# Reading a nanobody interface on a plant RWD domain

The surface covered by this nanobody was a mostly helical face of an RWD domain-containing protein from flowering plants (Mesangiospermae). Two stretches of the target chain formed it, presenting nonpolar side chains among glutamates and other polar residues. All structures here were computed, and every change in binding reflects a model's assessment of the interface rather than a measurement.

Target sequence, possibly one domain of the protein: MIDYAQEQEMEIEALQAILMDEFEEIDASDSGLNTSNRCFQITISPQEEDDEETSKVLLALVFAHTEKYPDEPPLLHVKSLKGISLEHLQALKQKLEEEASENLGMAMIYTLISSAKEWLDETFRQVVVEEVVETTKDDVR

Starting nanobody: QVQLQESGGGLVQAGGSLRLSCAASGSVKNVLALTWYRQAPGKQREWVATMEKSGGTYYASSVEGRFTLSRDNAKNTVYLQMNSLKPEDTAVYYCNLQARGASYWGQGTQVTVSS

Predicted structure:
């Protein structure tokens, strides 16, 4: 028998340790999720070289576990902390909900965070202009 | 398809060291992280440490400073070096490999720390 509560608590502990200040519990009334369950917010930036305070975009990913998570998807909400349009938020939310459905049976929040981070990086990436600037600044990969 | 095998467990006196290994056989695509968990008899399973694909390492507060993750990519193996072991570290240790769309568990290896 799967102990859903145990799996959920273990995931929260790991996320807290991995994400530290970017991971926080929030009041359910502030979550946008319409739930009485515990709600968490993760601050996500694109892959930046060194300085996240100078990022042009910041995302908040809000989640709550559902009673039978991870056999059911989590509740998800996305919002812009900085520089992200409503159209981009709607596209990201749809992408994350589709991915959640593909990852049932597994603790998936870290996977969703990774996906959101990659999506932000790709969507808001500065393209190196090769014709005018021959300097290749090595992007940290 | 993908199988994980833990090894390196055993009996050790308090203050001693052990190194656990988690070796993956088979091809694993889209790896995100490898995590060690442990479970003592009659207790809830507990998160111990995670290594991200990028090489970042993170530890539970109960083991930070005593346990260290490392890896050998040529062998598809992640190691958990456990130093300054305490009786409270006694547990079965499991590794978990998380990838997009898949999660894999090892069978576990017993670590017993005696006084």
């Amino acid at each position: 028998m799967i102990d859903y509560a145990q799996e959920q608590e273990m995931e929260i502990e790991a996320l807290q340790a991995i994400l530290m200040d970017e991971f926080e519990e929030i009041d359910a009334s502030d979550s946008g999720l319409n739930t009485s369950n515990r709600c968490f917010q993760i601050t996500i930036s694109p892959q930046e070289e060194d300085d996240e305070e100078t990022s042009k975009v910041l995302l908040a990913l809000v989640f709550a576990h559902t009673e039978k998570y991870p056999d059911e998807p989590p509740l998800l909400h996305v919002k812009s902390l900085k520089g992200i349009s409503l159209e981009h938020l709607q596209a990201l939310k749809q992408k994350l909900e589709e991915e959640a459905s593909e990852n049932l049976g597994m603790a998936m929040i870290y996977t969703l965070i990774s996906s959101a981070k990659e999506w932000l990086d790709e969507t808001f990436r500065q393209v190196v202009v090769e014709e005018v600037v021959e300097t290749t600044k090595d992007d940290v990969r | 398809q993908v199988q994980l095998q833990e090894s390196g467990g055993g009996l050790v006196q308090a203050g001693g060291s052990l190194r656990l290994s988690c070796a993956a056989s088979g091809s694993v695509k889209n790896v995100l992280a490898l995590t060690w968990y442990r479970q003592a008899p009659g207790k809830q399973r507990e998160w111990v440490a995670t290594m991200e694909k990028s090489g970042g390492t993170y530890y539970a507060s109960s083991v930070e400073g005593r346990f260290t993750l490392s890896r050998d990519n040529a062998k598809n193996t992640v190691y958990l070096q456990m130093n300054s072991l305490k009786p409270e570290d006694t547990a079965v240790y499991y590794c978990n490999l998380q990838a997009r769309g898949a999660s894999y568990w090892g069978q576990g290896t017993q670590v017993t720390v005696s006084s």

Numbering runs sequentially along each chain, not by an antibody scheme. At the start, the binder's framework residues Y37, Q44, R45 and W47 covered the target's N-terminal helix. CDR2 reached target I18 and Y110, while CDR1 and CDR3 lay along the stretch from M106 to E118.

All edits were made in the binder. Each mutant was built on, and compared with, the best design so far, called the parent.

## 1. K29→S

With K29→S, affinity for the target was predicted to increase. This CDR1 position made no lasting contact as either lysine or serine, so the contacts did not explain the gain. The mutant became the parent.

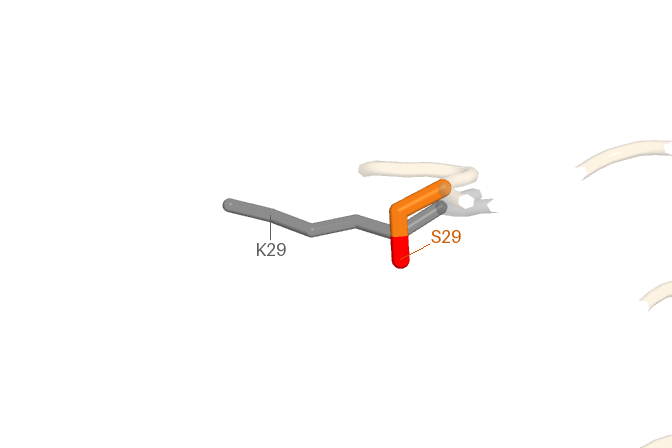
K29→S has no target residue close enough to draw; in the close-ups, old side chains are gray, new ones orange and target residues blue. Each close-up shows one of several predicted models, with close polar atoms joined by dashes; a bond that most other predictions lack is treated as absent in the text.

## 2. Y58→L/G101→S/A102→V/S103→R

The binder bearing Y58→L/G101→S/A102→V/S103→R badly underperformed the parent in the prediction. The model could not place it with confidence. In the parent, CDR2's Y58 rested on target I18. In CDR3, the G101 backbone hydrogen-bonded to target N103, A102 grazed the same residue, and S103 lay against M106. The CDR3 edits all added bulk beside a target loop, but no single edit could be blamed.

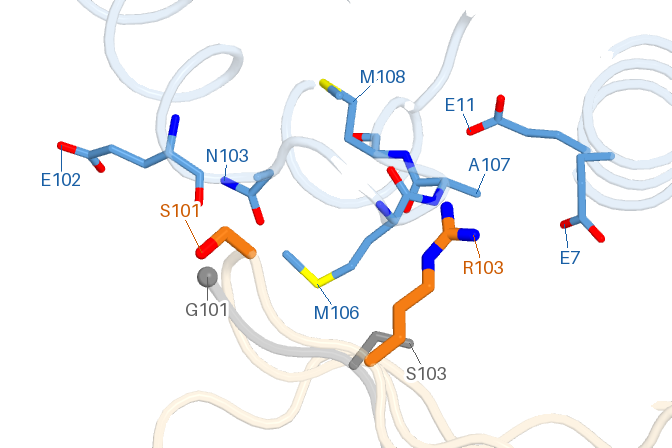
S103→R and G101→S are laid onto the parent's pose, with target residues including E102, N103, M106 and M108.

## 3. L32→I/A33→R/E52→V/A102→L

Where L32→I/A33→R/E52→V/A102→L was made, predicted affinity fell steeply. No reliable binding arrangement emerged. Three edits surrounded target Y110: binder L32 had leaned on it and on T111 and S114, A33 had brushed it, and E52 had both packed against it and hydrogen-bonded to it. Reshaping so much around one ring may have spoiled the fit, although the CDR3 edit could also have contributed.

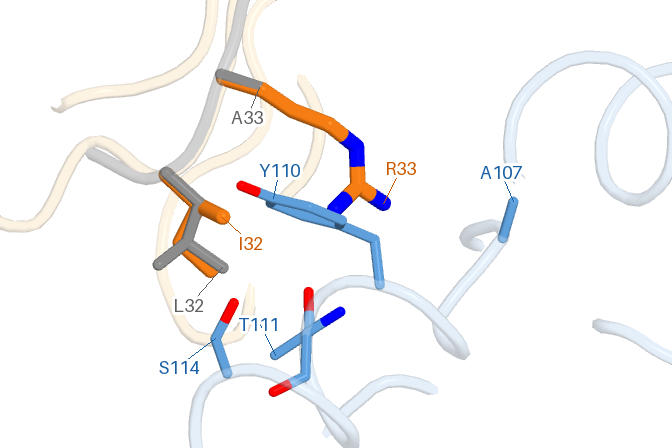
L32→I and A33→R are superimposed on the parent's pose beside target A107, Y110, T111 and S114.

## 4. Q98→R

With Q98→R alone, affinity was expected to decrease sharply. The parent's glutamine, in CDR3, made only light contact with target A107 and T111. Arginine offers more reach and more hydrogen-bond donors, but in this background the model found no convincing complex, leaving no new contacts to interpret.

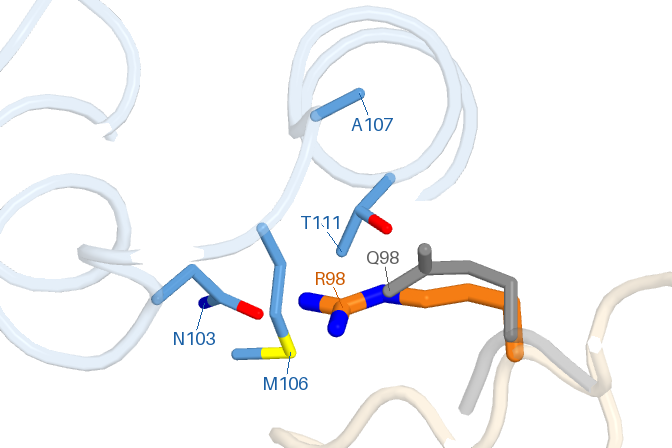
Q98→R is shown on the parent's pose with target N103, M106, A107 and T111.

## 5. Y58→R/R100→N/G101→R/S103→F

The mutant carrying Y58→R/R100→N/G101→R/S103→F was predicted to bind far less well than the parent. Its placement was uncertain. It gave up the ring on target I18, along with R100, which had lain against target S115 and formed a salt bridge with E118. Asparagine is too short and uncharged to reproduce that pairing. The residues facing target N103 and M106 also grew much larger, so several causes were plausible.

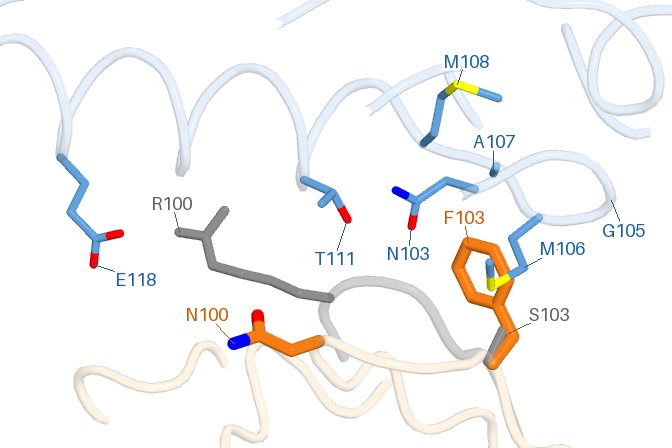
R100→N and S103→F are overlaid on the parent's pose, with target residues including M106, M108, T111 and E118.

## 6. A33→L/E52→L/Q98→R/G101→R

Where A33→L/E52→L/Q98→R/G101→R was made, modelled affinity climbed greatly. L33 packed against target Y110, which alanine had only skimmed. L52 lost glutamate's hydrogen bond to Y110 but contacted both that ring and I18, giving these largely nonpolar target residues a nonpolar partner.

In CDR3, R98 hydrogen-bonded to target N103, T111 and the backbone of A107, and lay along M106. R101 exchanged glycine's backbone hydrogen bond for a salt bridge with target E102. The net charge also became more positive, which plausibly suited this acidic target.

Q98→R had been unfavorable alone, so its value evidently depended on one or more of its companions. All four edits were carried forward.

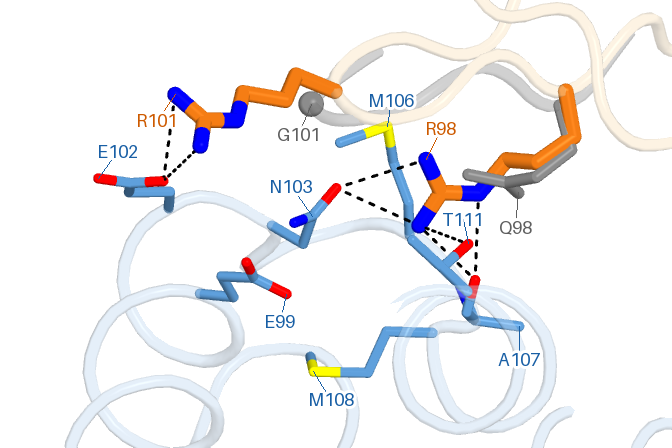
Q98→R and G101→R are shown with target residues including E102, N103, M106, A107 and T111.

## 7. A102→R

With A102→R, affinity was predicted to drop a long way. Alanine had lightly touched target N103 and M106, whereas arginine only brushed M106 and gained no salt bridge. Binder R100 also lost its packing against target S115, suggesting that the larger side chain disturbed CDR3. Positive charge was therefore not helpful everywhere.

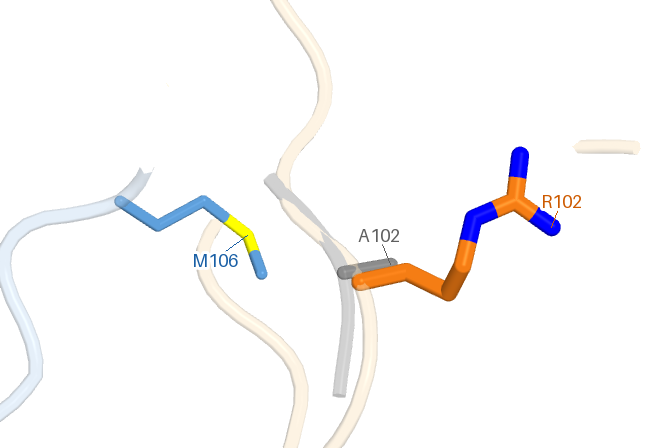
A102→R is shown beside target M106.

## 8. R98→V

The binder bearing R98→V fell far short of the parent in the model. It adopted a different pose, with valine just reaching target E13. A short, nonpolar side chain cannot supply arginine's hydrogen bonds to target N103, A107 and T111, which may have helped hold the parent's orientation.

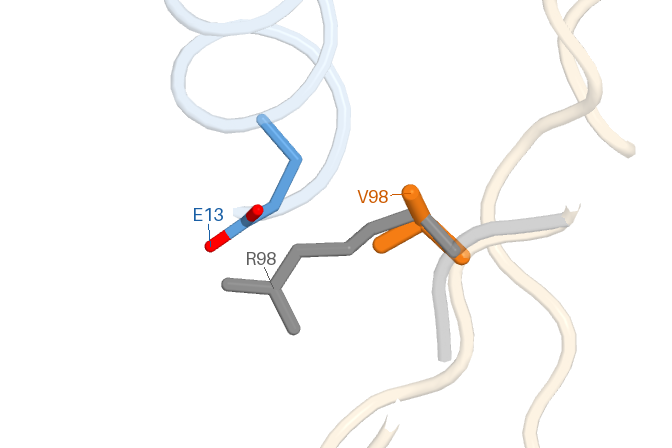
R98→V is shown near target E13, with the parent laid onto the new pose.

## 9. Y58→L

Where Y58→L was made on its own, predicted affinity plunged. The model no longer settled on a trustworthy pose. Leucine might seem a natural partner for target I18, but it lacks tyrosine's flat ring, length and hydroxyl. Hydrophobicity alone was apparently insufficient.

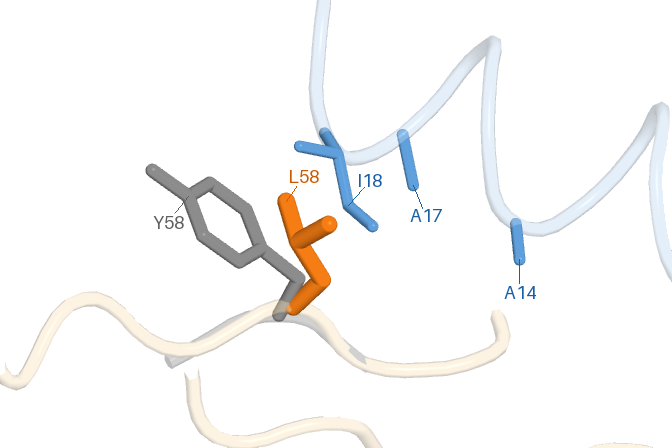
Y58→L is placed on the parent's pose near target A14, A17 and I18.

## 10. L33→I

With L33→I, affinity was expected to decrease markedly. Leucine had packed against target Y110, while its isomer yielded no dependable complex. Isoleucine branches next to the backbone, where neither leucine nor the original alanine does, so the likely problem was shape.

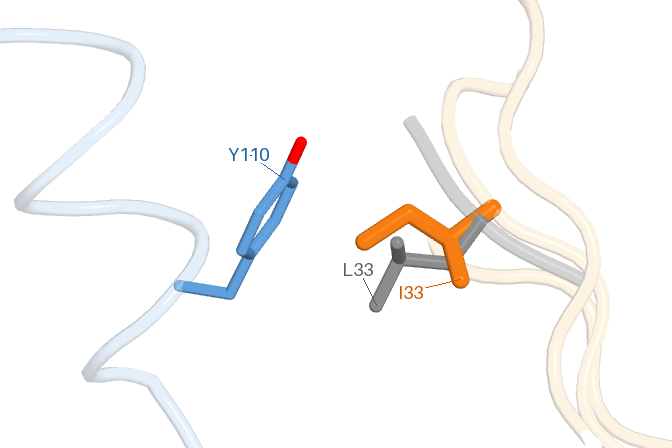
L33→I is superimposed on the parent's pose next to target Y110.

## 11. L32→I/L52→F/R101→N/A102→G

The mutant bearing L32→I/L52→F/R101→N/A102→G greatly underperformed the parent in the prediction. It could not be positioned reliably. The edits reshaped the side chain on target T111, enlarged the one touching I18 and Y110, removed the charge paired with E102 and made CDR3 more flexible. Their effects could not be separated.

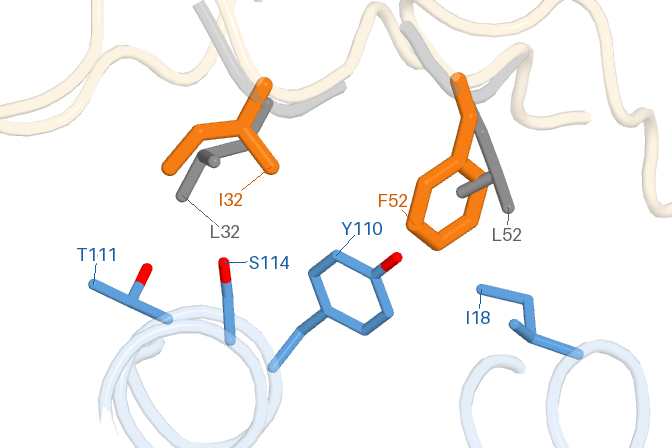
L52→F and L32→I are laid onto the parent's pose with target I18, Y110, T111 and S114.

## 12. S54→D

Where S54→D was made, computed affinity rose. Neither serine nor aspartate at this CDR2 position kept a steady contact with the target, so the interface offered no direct explanation. The edit was retained in the new parent.

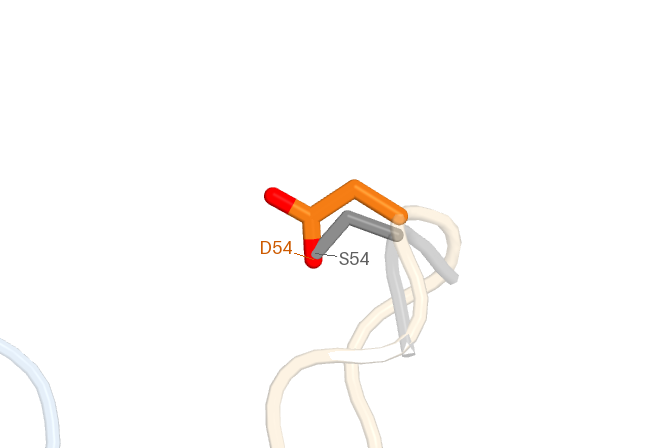
S54→D is shown with no target residue near enough to appear.

## 13. Y59→W/R98→E/A99→N/A102→I

With Y59→W/R98→E/A99→N/A102→I, affinity was predicted to decrease severely. W59 grazed target A17 just as tyrosine had. E98 lost arginine's hydrogen bonds and only skimmed target M106, A107 and T111, while N99 and I102 lost the alanines' faint contacts. Binder L32 gained packing on target Y110, and Q44 on D3, without compensating. The charge reversal at position 98 was a reasonable suspect, though it was not isolated.

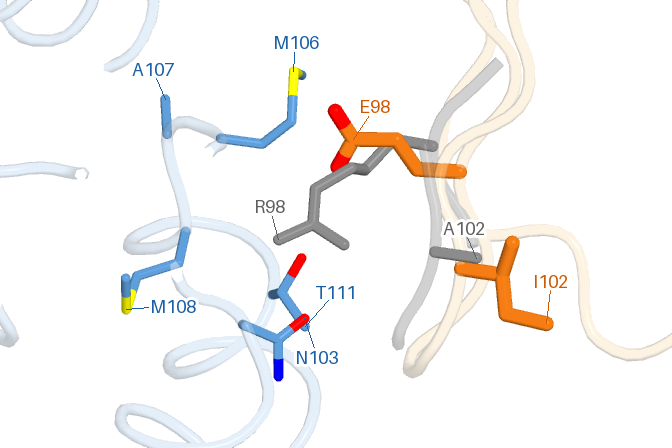
R98→E and A102→I are shown with target N103, M106, A107, M108 and T111.

## 14. R98→Q

The binder bearing R98→Q underperformed the parent in the model. Restored glutamine stayed near target N103, M106, A107 and T111, but touched them only lightly and formed none of arginine's hydrogen bonds. This reversion isolated a benefit of R98 in the present background, the opposite of its effect in mutant 4.

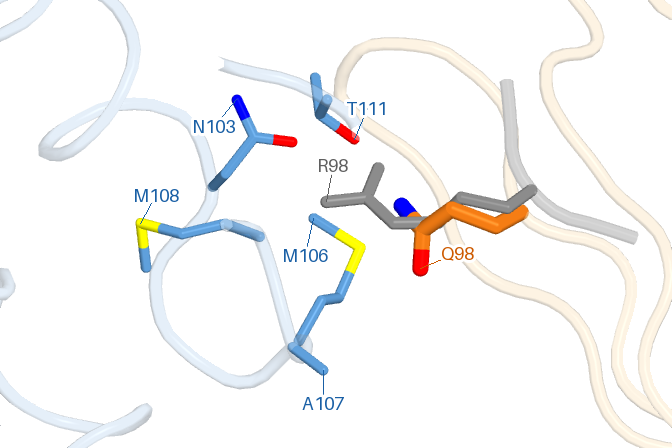
R98→Q is shown among target N103, M106, A107, M108 and T111.

## 15. Y58→W

Where Y58→W was made, predicted affinity fell heavily. No well-defined complex was found. Tryptophan kept an aromatic ring for target I18, but a larger one. Together with the leucine result, this suggested a preference for tyrosine's particular shape or its hydroxyl.

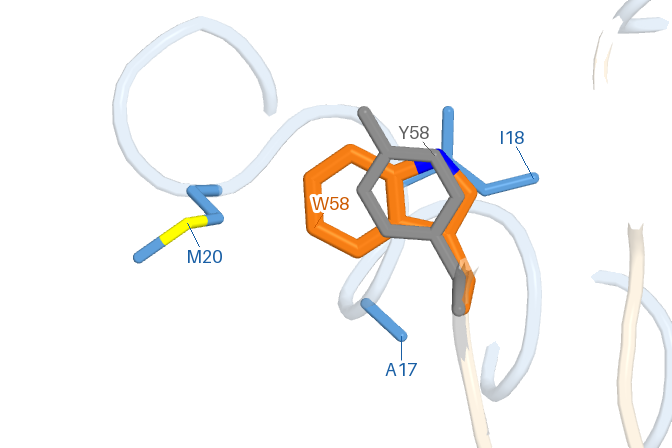
Y58→W is overlaid on the parent's pose beside target A17, I18 and M20.

## The design and its interface

The best design was mutant 12, carrying K29→S/A33→L/E52→L/S54→D/Q98→R/G101→R. It had a confidently modelled interface and was predicted to bind far better than the start.

Final sequence: QVQLQESGGGLVQAGGSLRLSCAASGSVSNVLLLTWYRQAPGKQREWVATMLKDGGTYYASSVEGRFTLSRDNAKNTVYLQMNSLKPEDTAVYYCNLRARRASYWGQGTQVTVSS

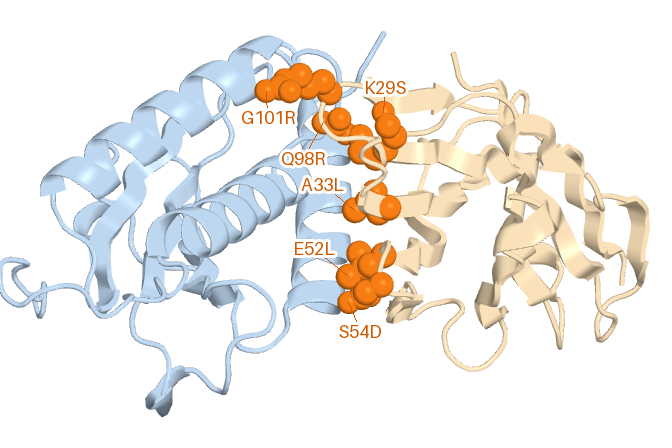
The whole final complex is shown with the target pale blue, the binder pale orange and side chains that differ from the start as orange spheres.

The predictions favored closely fitted side chains on the target's I18 and Y110: binder leucines at 33 and 52 and tyrosine at 58, with L32 against neighboring T111. Along CDR3 they favored long, positive side chains at specific positions. R100 paired with target E118 and R101 with E102, though neither was tested singly. R98 bonded to N103, A107 and T111, but helped only in the company of other edits.

The framework was never varied. In the final model, binder Y37 and W47 covered target M10, W47 extended over E13, A14 and A17, Q44 met Q6, and R45 paired with E7.

The predictions argued against isoleucine at binder position 33, leucine or tryptophan at 58, shorter replacements for R98 once its companion edits were present, and arginine at 102, where alanine was best left in place.